# Nanobody binding to a KTSC domain-containing protein from Hyphomicrobiales

Target sequence: MAAKSLVESRRAEGKCEEVLIHVRFSPNGLVNTIDKCPEKLSAQDWFYHLCYAAPRHYQVFAGGRGVFRMQRSYFEAILSQNPS

Starting nanobody (VHH): QVQLQESGGGLVQAGGSLRLSCAASGNVVSIIEMGWYRQAPGKERELVASILSFTRTNYADSVKGRFTISRDNAKNTVYLQMNSLKPEDTAVYYCAAASLARYLSSSPGDNSFQYWGQGTQVTVSS

Predicted complex (target, then binder):
């Protein structure tokens, strides 16, 4: 692992080492909006990937909302911080 | 870094079935796309099937309706169910994977796969 490169990117979220990714669903149950969605992925594809990559980091809220909450280093592993 | 290990290849009669498996290890949470390629002697390696984010599949025209790709998130494994096999399906089959970063940086239509298995031989006899 290239720990220094991950540490160098950690401060994008201010002082917090946690990353929050909010999800909001339409009444039909599909993803309406989701934070930090990469340009080439649909909101639904991004949600599905996060469910795979961070299943224990998801909290469900009332009103068709949820949040993925994780350490920045974990989120950067999901983003494929490439060591070479 | 991601390692891919294929299994399930072999010899089968035309009309038969095989299921290929590819287990991923290493930084698997970064993998957004997995797929299967094949290469017959003297031919270029060609895409057989791919799956993006567990939901979007793509198949070569020559295998549509006969092959099914699927991915088991709990086992970090992608499968290729091959039915109604033909001698023309004889090839070395390679598992491939693309990280999220690689997928995002690639151009539309380009091969974004950066990790490859060793290949497994599938031979279909007439």
């Amino acid at each position: 692992m290239a720990a220094k490169s991950l540490v160098e990117s950690r401060r994008a979220e201010g002082k917090c080492e946690e990353v929050l990714i909010h999800v909001r669903f339409s009444p039909n149950g599909l993803v309406n909006t989701i934070d930090k969605c990469p340009e080439k992925l649909s909101a639904q594809d991004w949600f599905y990937h996060l469910c795979y990559a961070a299943p224990r980091h998801y909290q469900v809220f009332a009103g068709g909302r949820g949040v993925f909450r994780m350490q920045r280093s974990y989120f950067e592993a999901i983003l494929s911080q490439n060591p070479s | 870094q991601v390692q891919l290990q294929e299994s399930g290849g072999g010899l089968v009669q035309a009309g038969g079935s095989l299921r290929l498996s590819c287990a991923a290890s290493g930084n698997v949470v970064s993998i957004i796309e997995m797929g299967w390629y094949r290469q017959a002697p003297g031919k270029e390696r060609e895409l057989v099937a791919s799956i993006l984010s567990f939901t979007r599949t793509n198949y070569a025209d020559s295998v549509k309706g006969r092959f099914t790709i699927s991915r088991d998130n709990a086992k970090n494994t992608v499968y290729l169910q091959m039915n109604s096999l033909k001698p023309e399906d004889t090839a070395v089959y390679y598992c491939a994977a693309a990280s999220l970063a690689r997928y995002l940086s690639s151009s539309p239509g380009d091969n974004s796969f950066q990790y490859w298995g060793q290949g497994t031989q599938v031979t279909v006899s007439s």

## The site

The site comprises a target loop from Pro38 to Ser42, a helix bearing Asp45, Trp46, Tyr48, His49, Tyr52 and Ala53, and a helical stretch from Tyr74 to Leu79 that leads into Ser80. The starting nanobody lays CDR1 across His49, Tyr52 and Ile78, gathers CDR2 around Asp45, and runs CDR3 from Ser80 to the Lys40 loop.

All structures and binding effects here are computational predictions, not measurements. Numbering is sequential along each chain. Every change is in the nanobody, and each mutant is built from and compared with the incumbent, the best design so far.

## CDR3 beside Trp46

The mutant S99E, L100F, Y103D is far inferior by the score. Leu100 rests on target Trp46 and Leu79, while the larger Phe100 also reaches Pro38, Leu41, His49 and Ile78. Glu99 settles against target Ser80, but Asp103 loses the tyrosine's contacts with Lys40 and Leu41, and binder Val28 and Leu104 lose backbone hydrogen bonds. These losses may outweigh the wider packing, though no one change can be blamed.

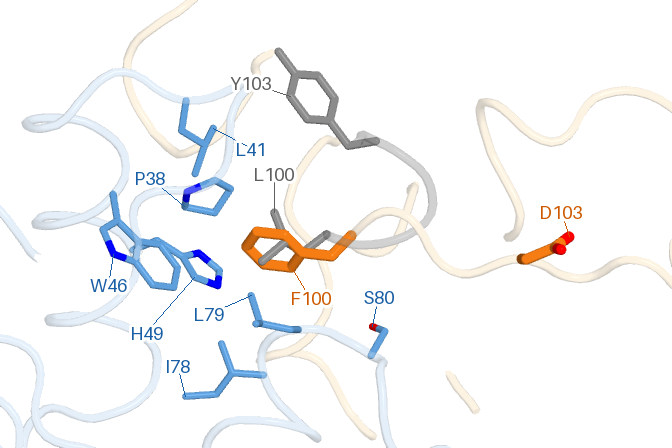
L100F and Y103D near target Pro38, Leu41, Trp46, His49 and Leu79, with old side chains gray, new ones orange and target residues blue. These views use one predicted model apiece and draw its polar contacts as dashes; the text counts only contacts that most of the models share.

## CDR2 at Asp45 and the Ser80 edge

With F54W and R56K, the design is about level with the incumbent. Trp54 lies on target Tyr52 as phenylalanine does. Lys56 gives up arginine's hydrogen bond to target Ser42 but keeps the salt bridge to Asp45. Preserving the aromatic ring and the positive charge probably explains the tie.

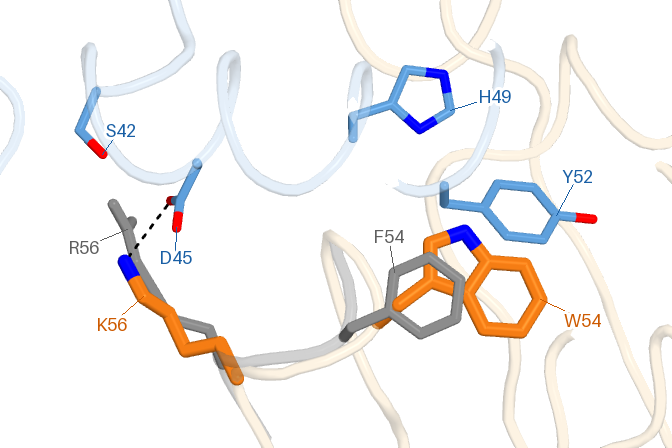
F54W and R56K with target Ser42, Asp45, His49 and Tyr52.

R56Y alone underperforms in silico. Tyrosine finds no lasting contact to replace arginine's bonds to target Ser42 and Asp45, and binder Ala101 stops resting on Ser80. This single change suggests that position 56 needs to engage the acidic Asp45.

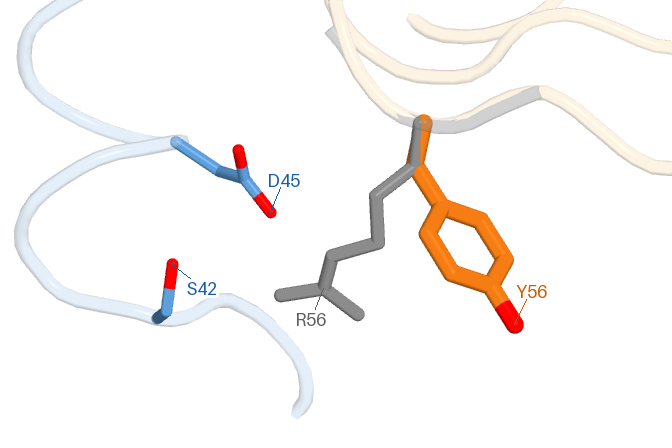
R56Y beside target Ser42 and Asp45.

Pairing S53A with S99T leaves the score essentially unchanged. Ala53 still sits against target Asp45 but lacks the hydroxyl that bonds to its backbone. Thr99 meets target Ser80 more fully than serine, while binder Val28 loses its backbone bond to Tyr52. The Ser53 hydroxyl appears dispensable here.

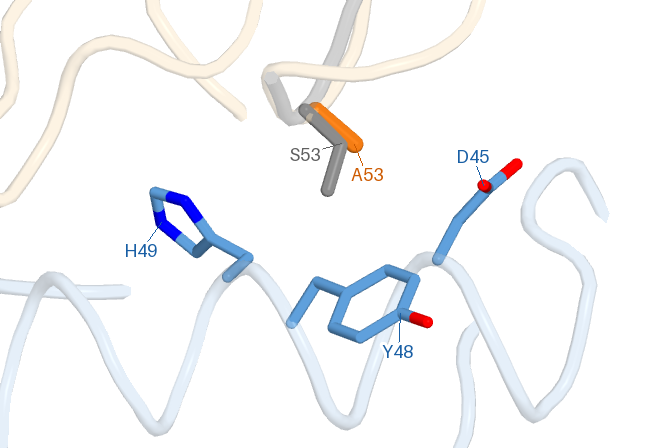
S53A with target Asp45, Tyr48 and His49.

The combination S30T, R56H, S106M is inferior by the score. Thr30 keeps the contact with target Ser80, and Met106 keeps the backbone bond to Lys40. His56 offers Asp45 a hydrogen bond in place of a salt bridge and lets go of Ser42. That exchange may contribute, but it is not isolated.

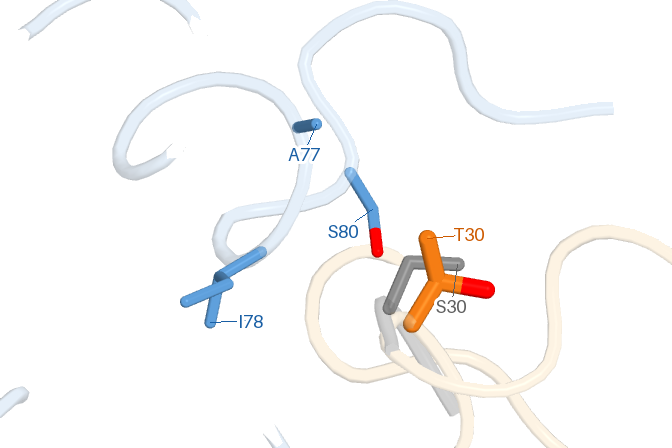
S30T near target Ala77, Ile78 and Ser80.

At the same positions, S30D, R56Q and S106T roughly match the incumbent. Asp30 adds a hydrogen bond to target Ser80 and contact with Ile78. Gln56 both bonds to and lies against Asp45. Thr106 retains its backbone bond to target Lys40, although binder Leu104 loses its own. The salt bridge thus seems replaceable when other contacts compensate.

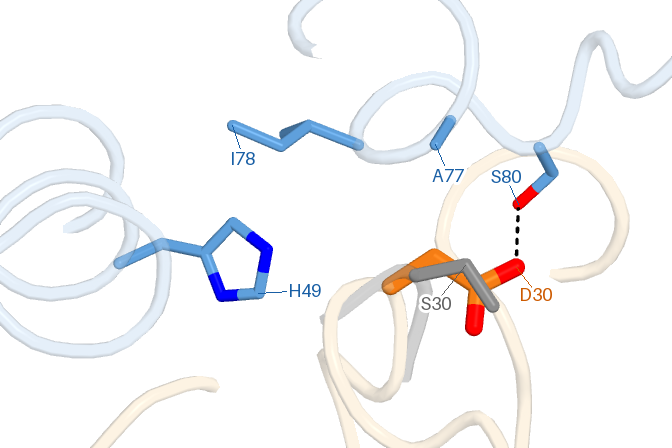
S30D with target His49, Ala77, Ile78 and Ser80.

## The Lys40 loop and the CDR1 patch

Together, S53D, Y103A and L104N underperform badly in silico. Asp53 puts a negative charge beside target Asp45, where repulsion is likely. Ala103 gives up the contact with target Leu41 and the backbone bond to Lys40, while Asn104 stays on Pro38 and trades Lys40 for the Glu39 backbone. Either the charge or the altered CDR3 could be responsible.

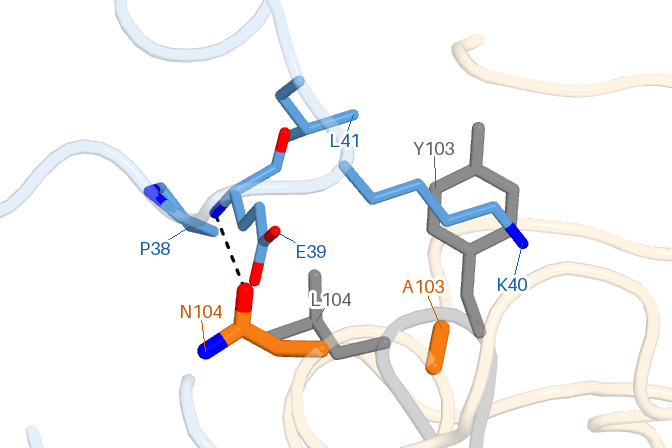
L104N and Y103A along target Pro38, Glu39, Lys40 and Leu41.

The CDR1 mutant V29H, I32Q is also far inferior by the score. In the incumbent, Val29 rests on target Ala53 and Ile78, and Ile32 on Leu41 and His49. The mutant cannot be placed reliably, so its contacts are unknown. Polar side chains plausibly suit these largely nonpolar surfaces poorly.

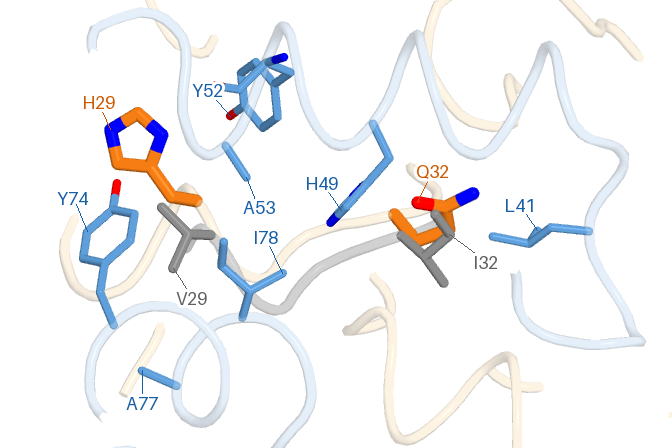
V29H and I32Q with target Leu41, His49, Ala53 and Ile78.

L104T outperforms the starting design in silico and becomes the incumbent. Leucine lies against target Pro38 and Lys40, whereas threonine only grazes them, and the backbone bonds from binder positions 103, 104 and 106 to Lys40 disappear. Meanwhile binder Leu100 gains His49 and Ile78, and Ser30 gains Ile78. The smaller residue may let the nanobody settle better onto the helices.

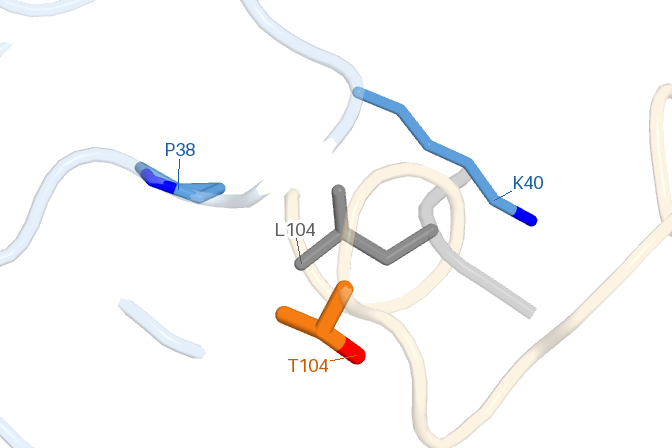
L104T beside target Pro38 and Lys40.

Adding R102H gives a design that is inferior by the score. Arg102 only brushes target Lys40, and histidine makes no persistent contact. Binder Val29 gains Ala77, but Ser30 loses Ile78 and Leu100 loses His49, so the cost may be indirect, through the shape of CDR3.

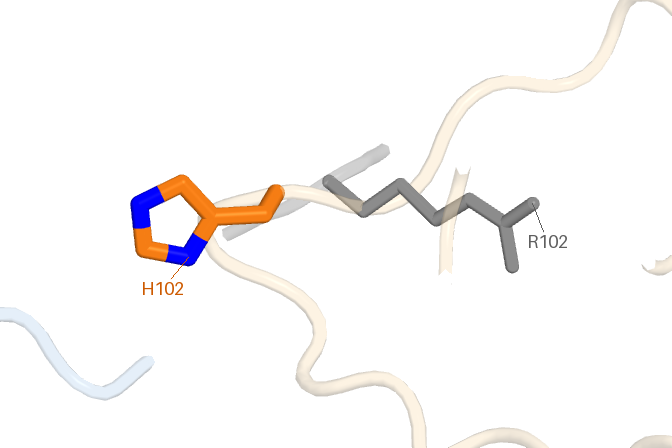
R102H, with no target residue near enough to draw.

The mutant V29I, F54V, T55Y is superior by the score, and all three changes carry forward. Ile29 keeps valine's contacts and extends to target Tyr74 and Ala77. Val54 still meets Tyr52. Tyr55 keeps threonine's contact with Tyr48 and adds packing and a hydrogen bond at Asp45, while framework Arg71 gains a bond to Tyr52. Fuller coverage of the helices is a plausible cause, with the credit undivided.

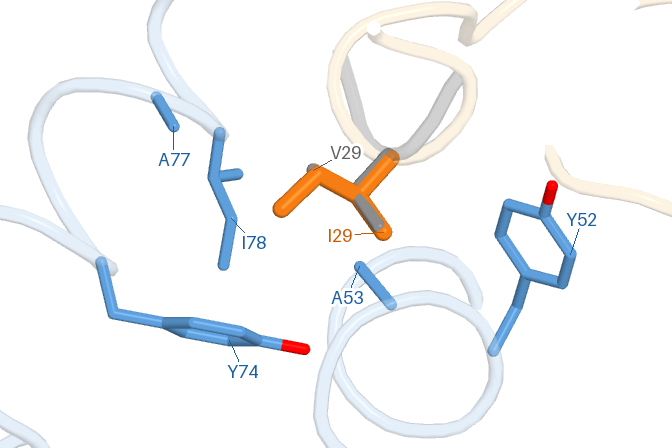
V29I among target Tyr52, Ala53, Tyr74, Ala77 and Ile78.

I29L with P108N underperforms by a wide margin in silico. Leu29 loses target Ala77, Asn108 loses proline's faint touch on Lys40, and binder Tyr55 no longer lies against Asp45. Binder Tyr103 and Ser105 gain contacts with the target loop. Branching at 29 or proline's rigidity may matter, but these modest shifts do not explain so large a drop.

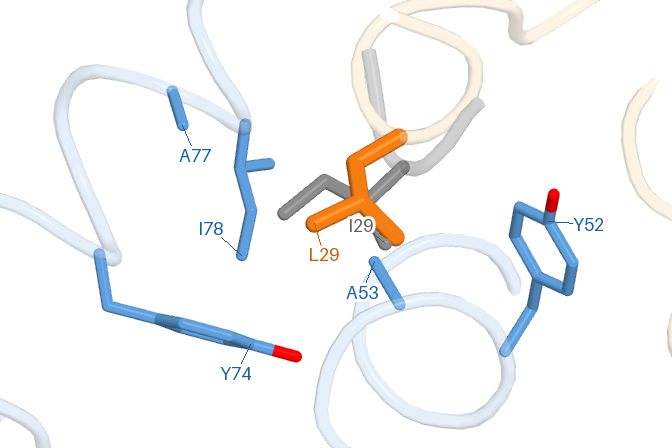
I29L among target Tyr52, Ala53, Tyr74, Ala77 and Ile78.

## The CDR3 margins

S99N makes no appreciable difference to the score and is not kept. Serine scarcely reaches target Ser80, whereas asparagine rests on it and forms a hydrogen bond. At target Lys40, binder Tyr103 gains a backbone bond as Ser107 loses one. A polar contact at this edge may do little more than replace water.

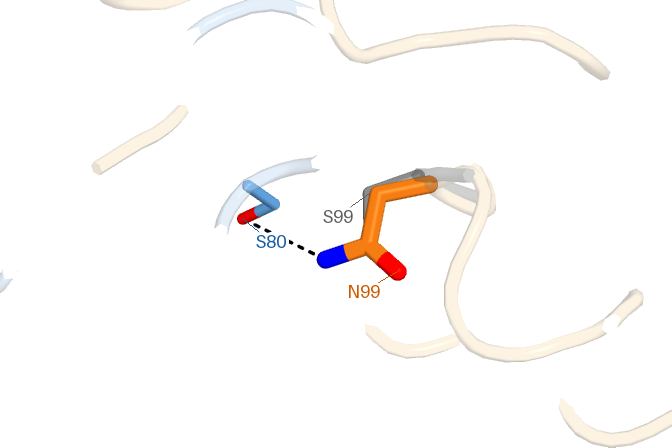
S99N beside target Ser80.

By the score, V28A, S99G, S107N is far inferior. Ala28 grazes target Tyr52 as valine does, Gly99 loses a faint contact with Ser80, and Asn107 keeps the backbone bond to Lys40. Binder Ser53 comes away from Asp45 while Leu52 moves against it. The changed residues' own contacts explain little, though glycine may loosen CDR3.

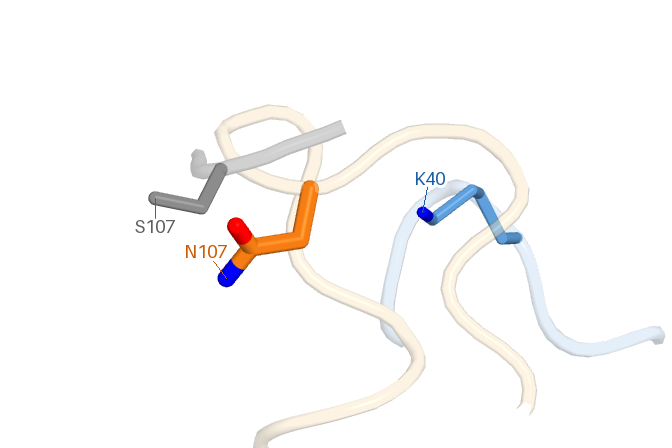
S107N beside target Lys40.

## Position 53 and the Asp45 helix

The pair S53F, Y103M scores on a par with the incumbent, which stays. Phe53 trades serine's hydrogen bond for contact with target Leu41 and remains on Asp45, while binder Ile32 loses Leu41 and Tyr55 loses its packing on Asp45. Met103 covers target Lys40 and Leu41 as tyrosine does. With several contacts gained elsewhere, the effects may cancel.

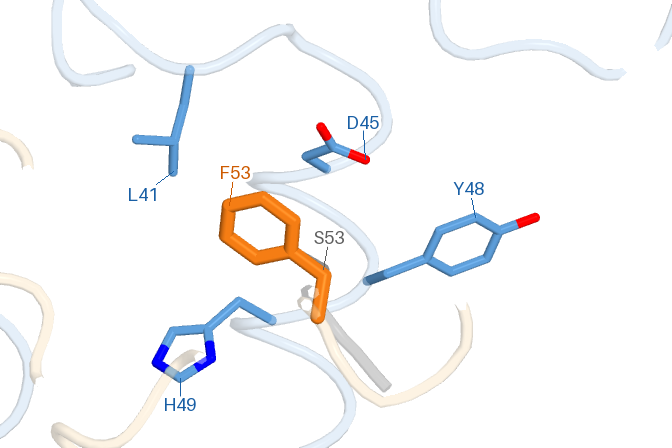
S53F with target Leu41, Asp45, Tyr48 and His49.

I31L with S53A outperforms the incumbent in silico and replaces it. Ile31 lightly touches target His49 and Tyr52, and Leu31 only His49. Ala53 stays on Asp45 without the hydrogen bond, and binder Ser107 loses its bond to Lys40. The contacts do not explain the gain. The earlier tie involving S53A hints at a role for Leu31, but the backgrounds differ.

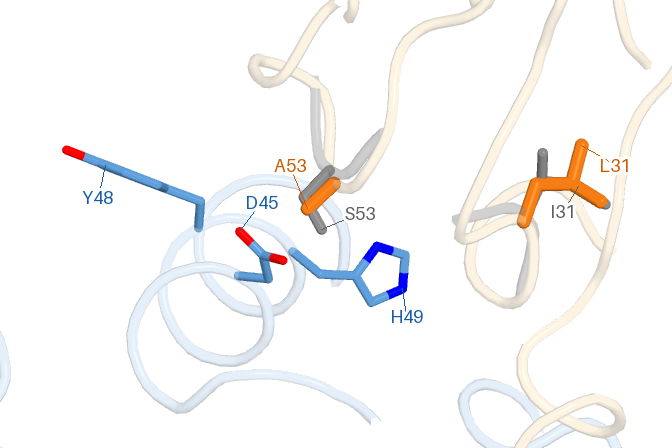
S53A and I31L with target Asp45, Tyr48 and His49.

## The whole interface

The best design carries V29I, I31L, S53A, F54V, T55Y and L104T. It is far superior to the start by the score, and its interface is predicted with confidence.

Final nanobody: QVQLQESGGGLVQAGGSLRLSCAASGNVISLIEMGWYRQAPGKERELVASILAVYRTNYADSVKGRFTISRDNAKNTVYLQMNSLKPEDTAVYYCAAASLARYTSSSPGDNSFQYWGQGTQVTVSS

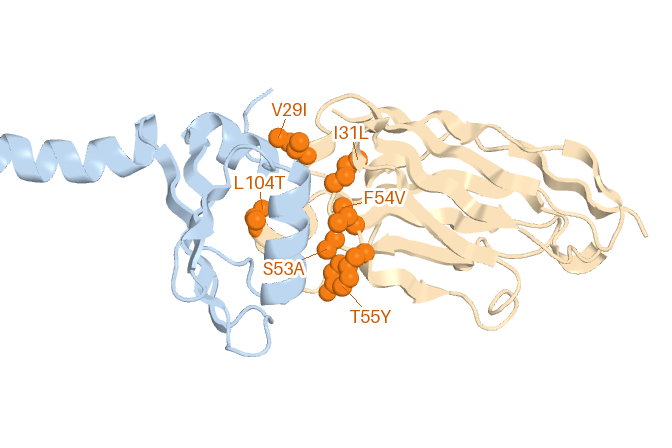
The final complex, with the target pale blue, the nanobody pale orange and side chains that differ from the start as orange spheres.

The predictions favor aliphatic side chains on the target's nonpolar surfaces: binder Ile29 against Ala53, Tyr74, Ala77 and Ile78, Ile32 against Leu41 and His49, and Leu100 against Trp46, His49, Ile78 and Leu79. Around target Asp45 they favor Tyr55, an uncharged residue at 53, and arginine at 56, with lysine or glutamine tolerated in combination. Target Tyr52 accepts valine or an aromatic at binder position 54, alongside framework Asn73 and Asn76. At the Lys40 loop, tyrosine or methionine serves at 103, and threonine is preferred to leucine at 104.

The predictions disfavor tyrosine at 56 and histidine at 102. On the weaker evidence of combined changes, they also argue against acids at 53 or 103, polar residues at 29 and 32, leucine at 29, glycine at 99 and the loss of Pro108.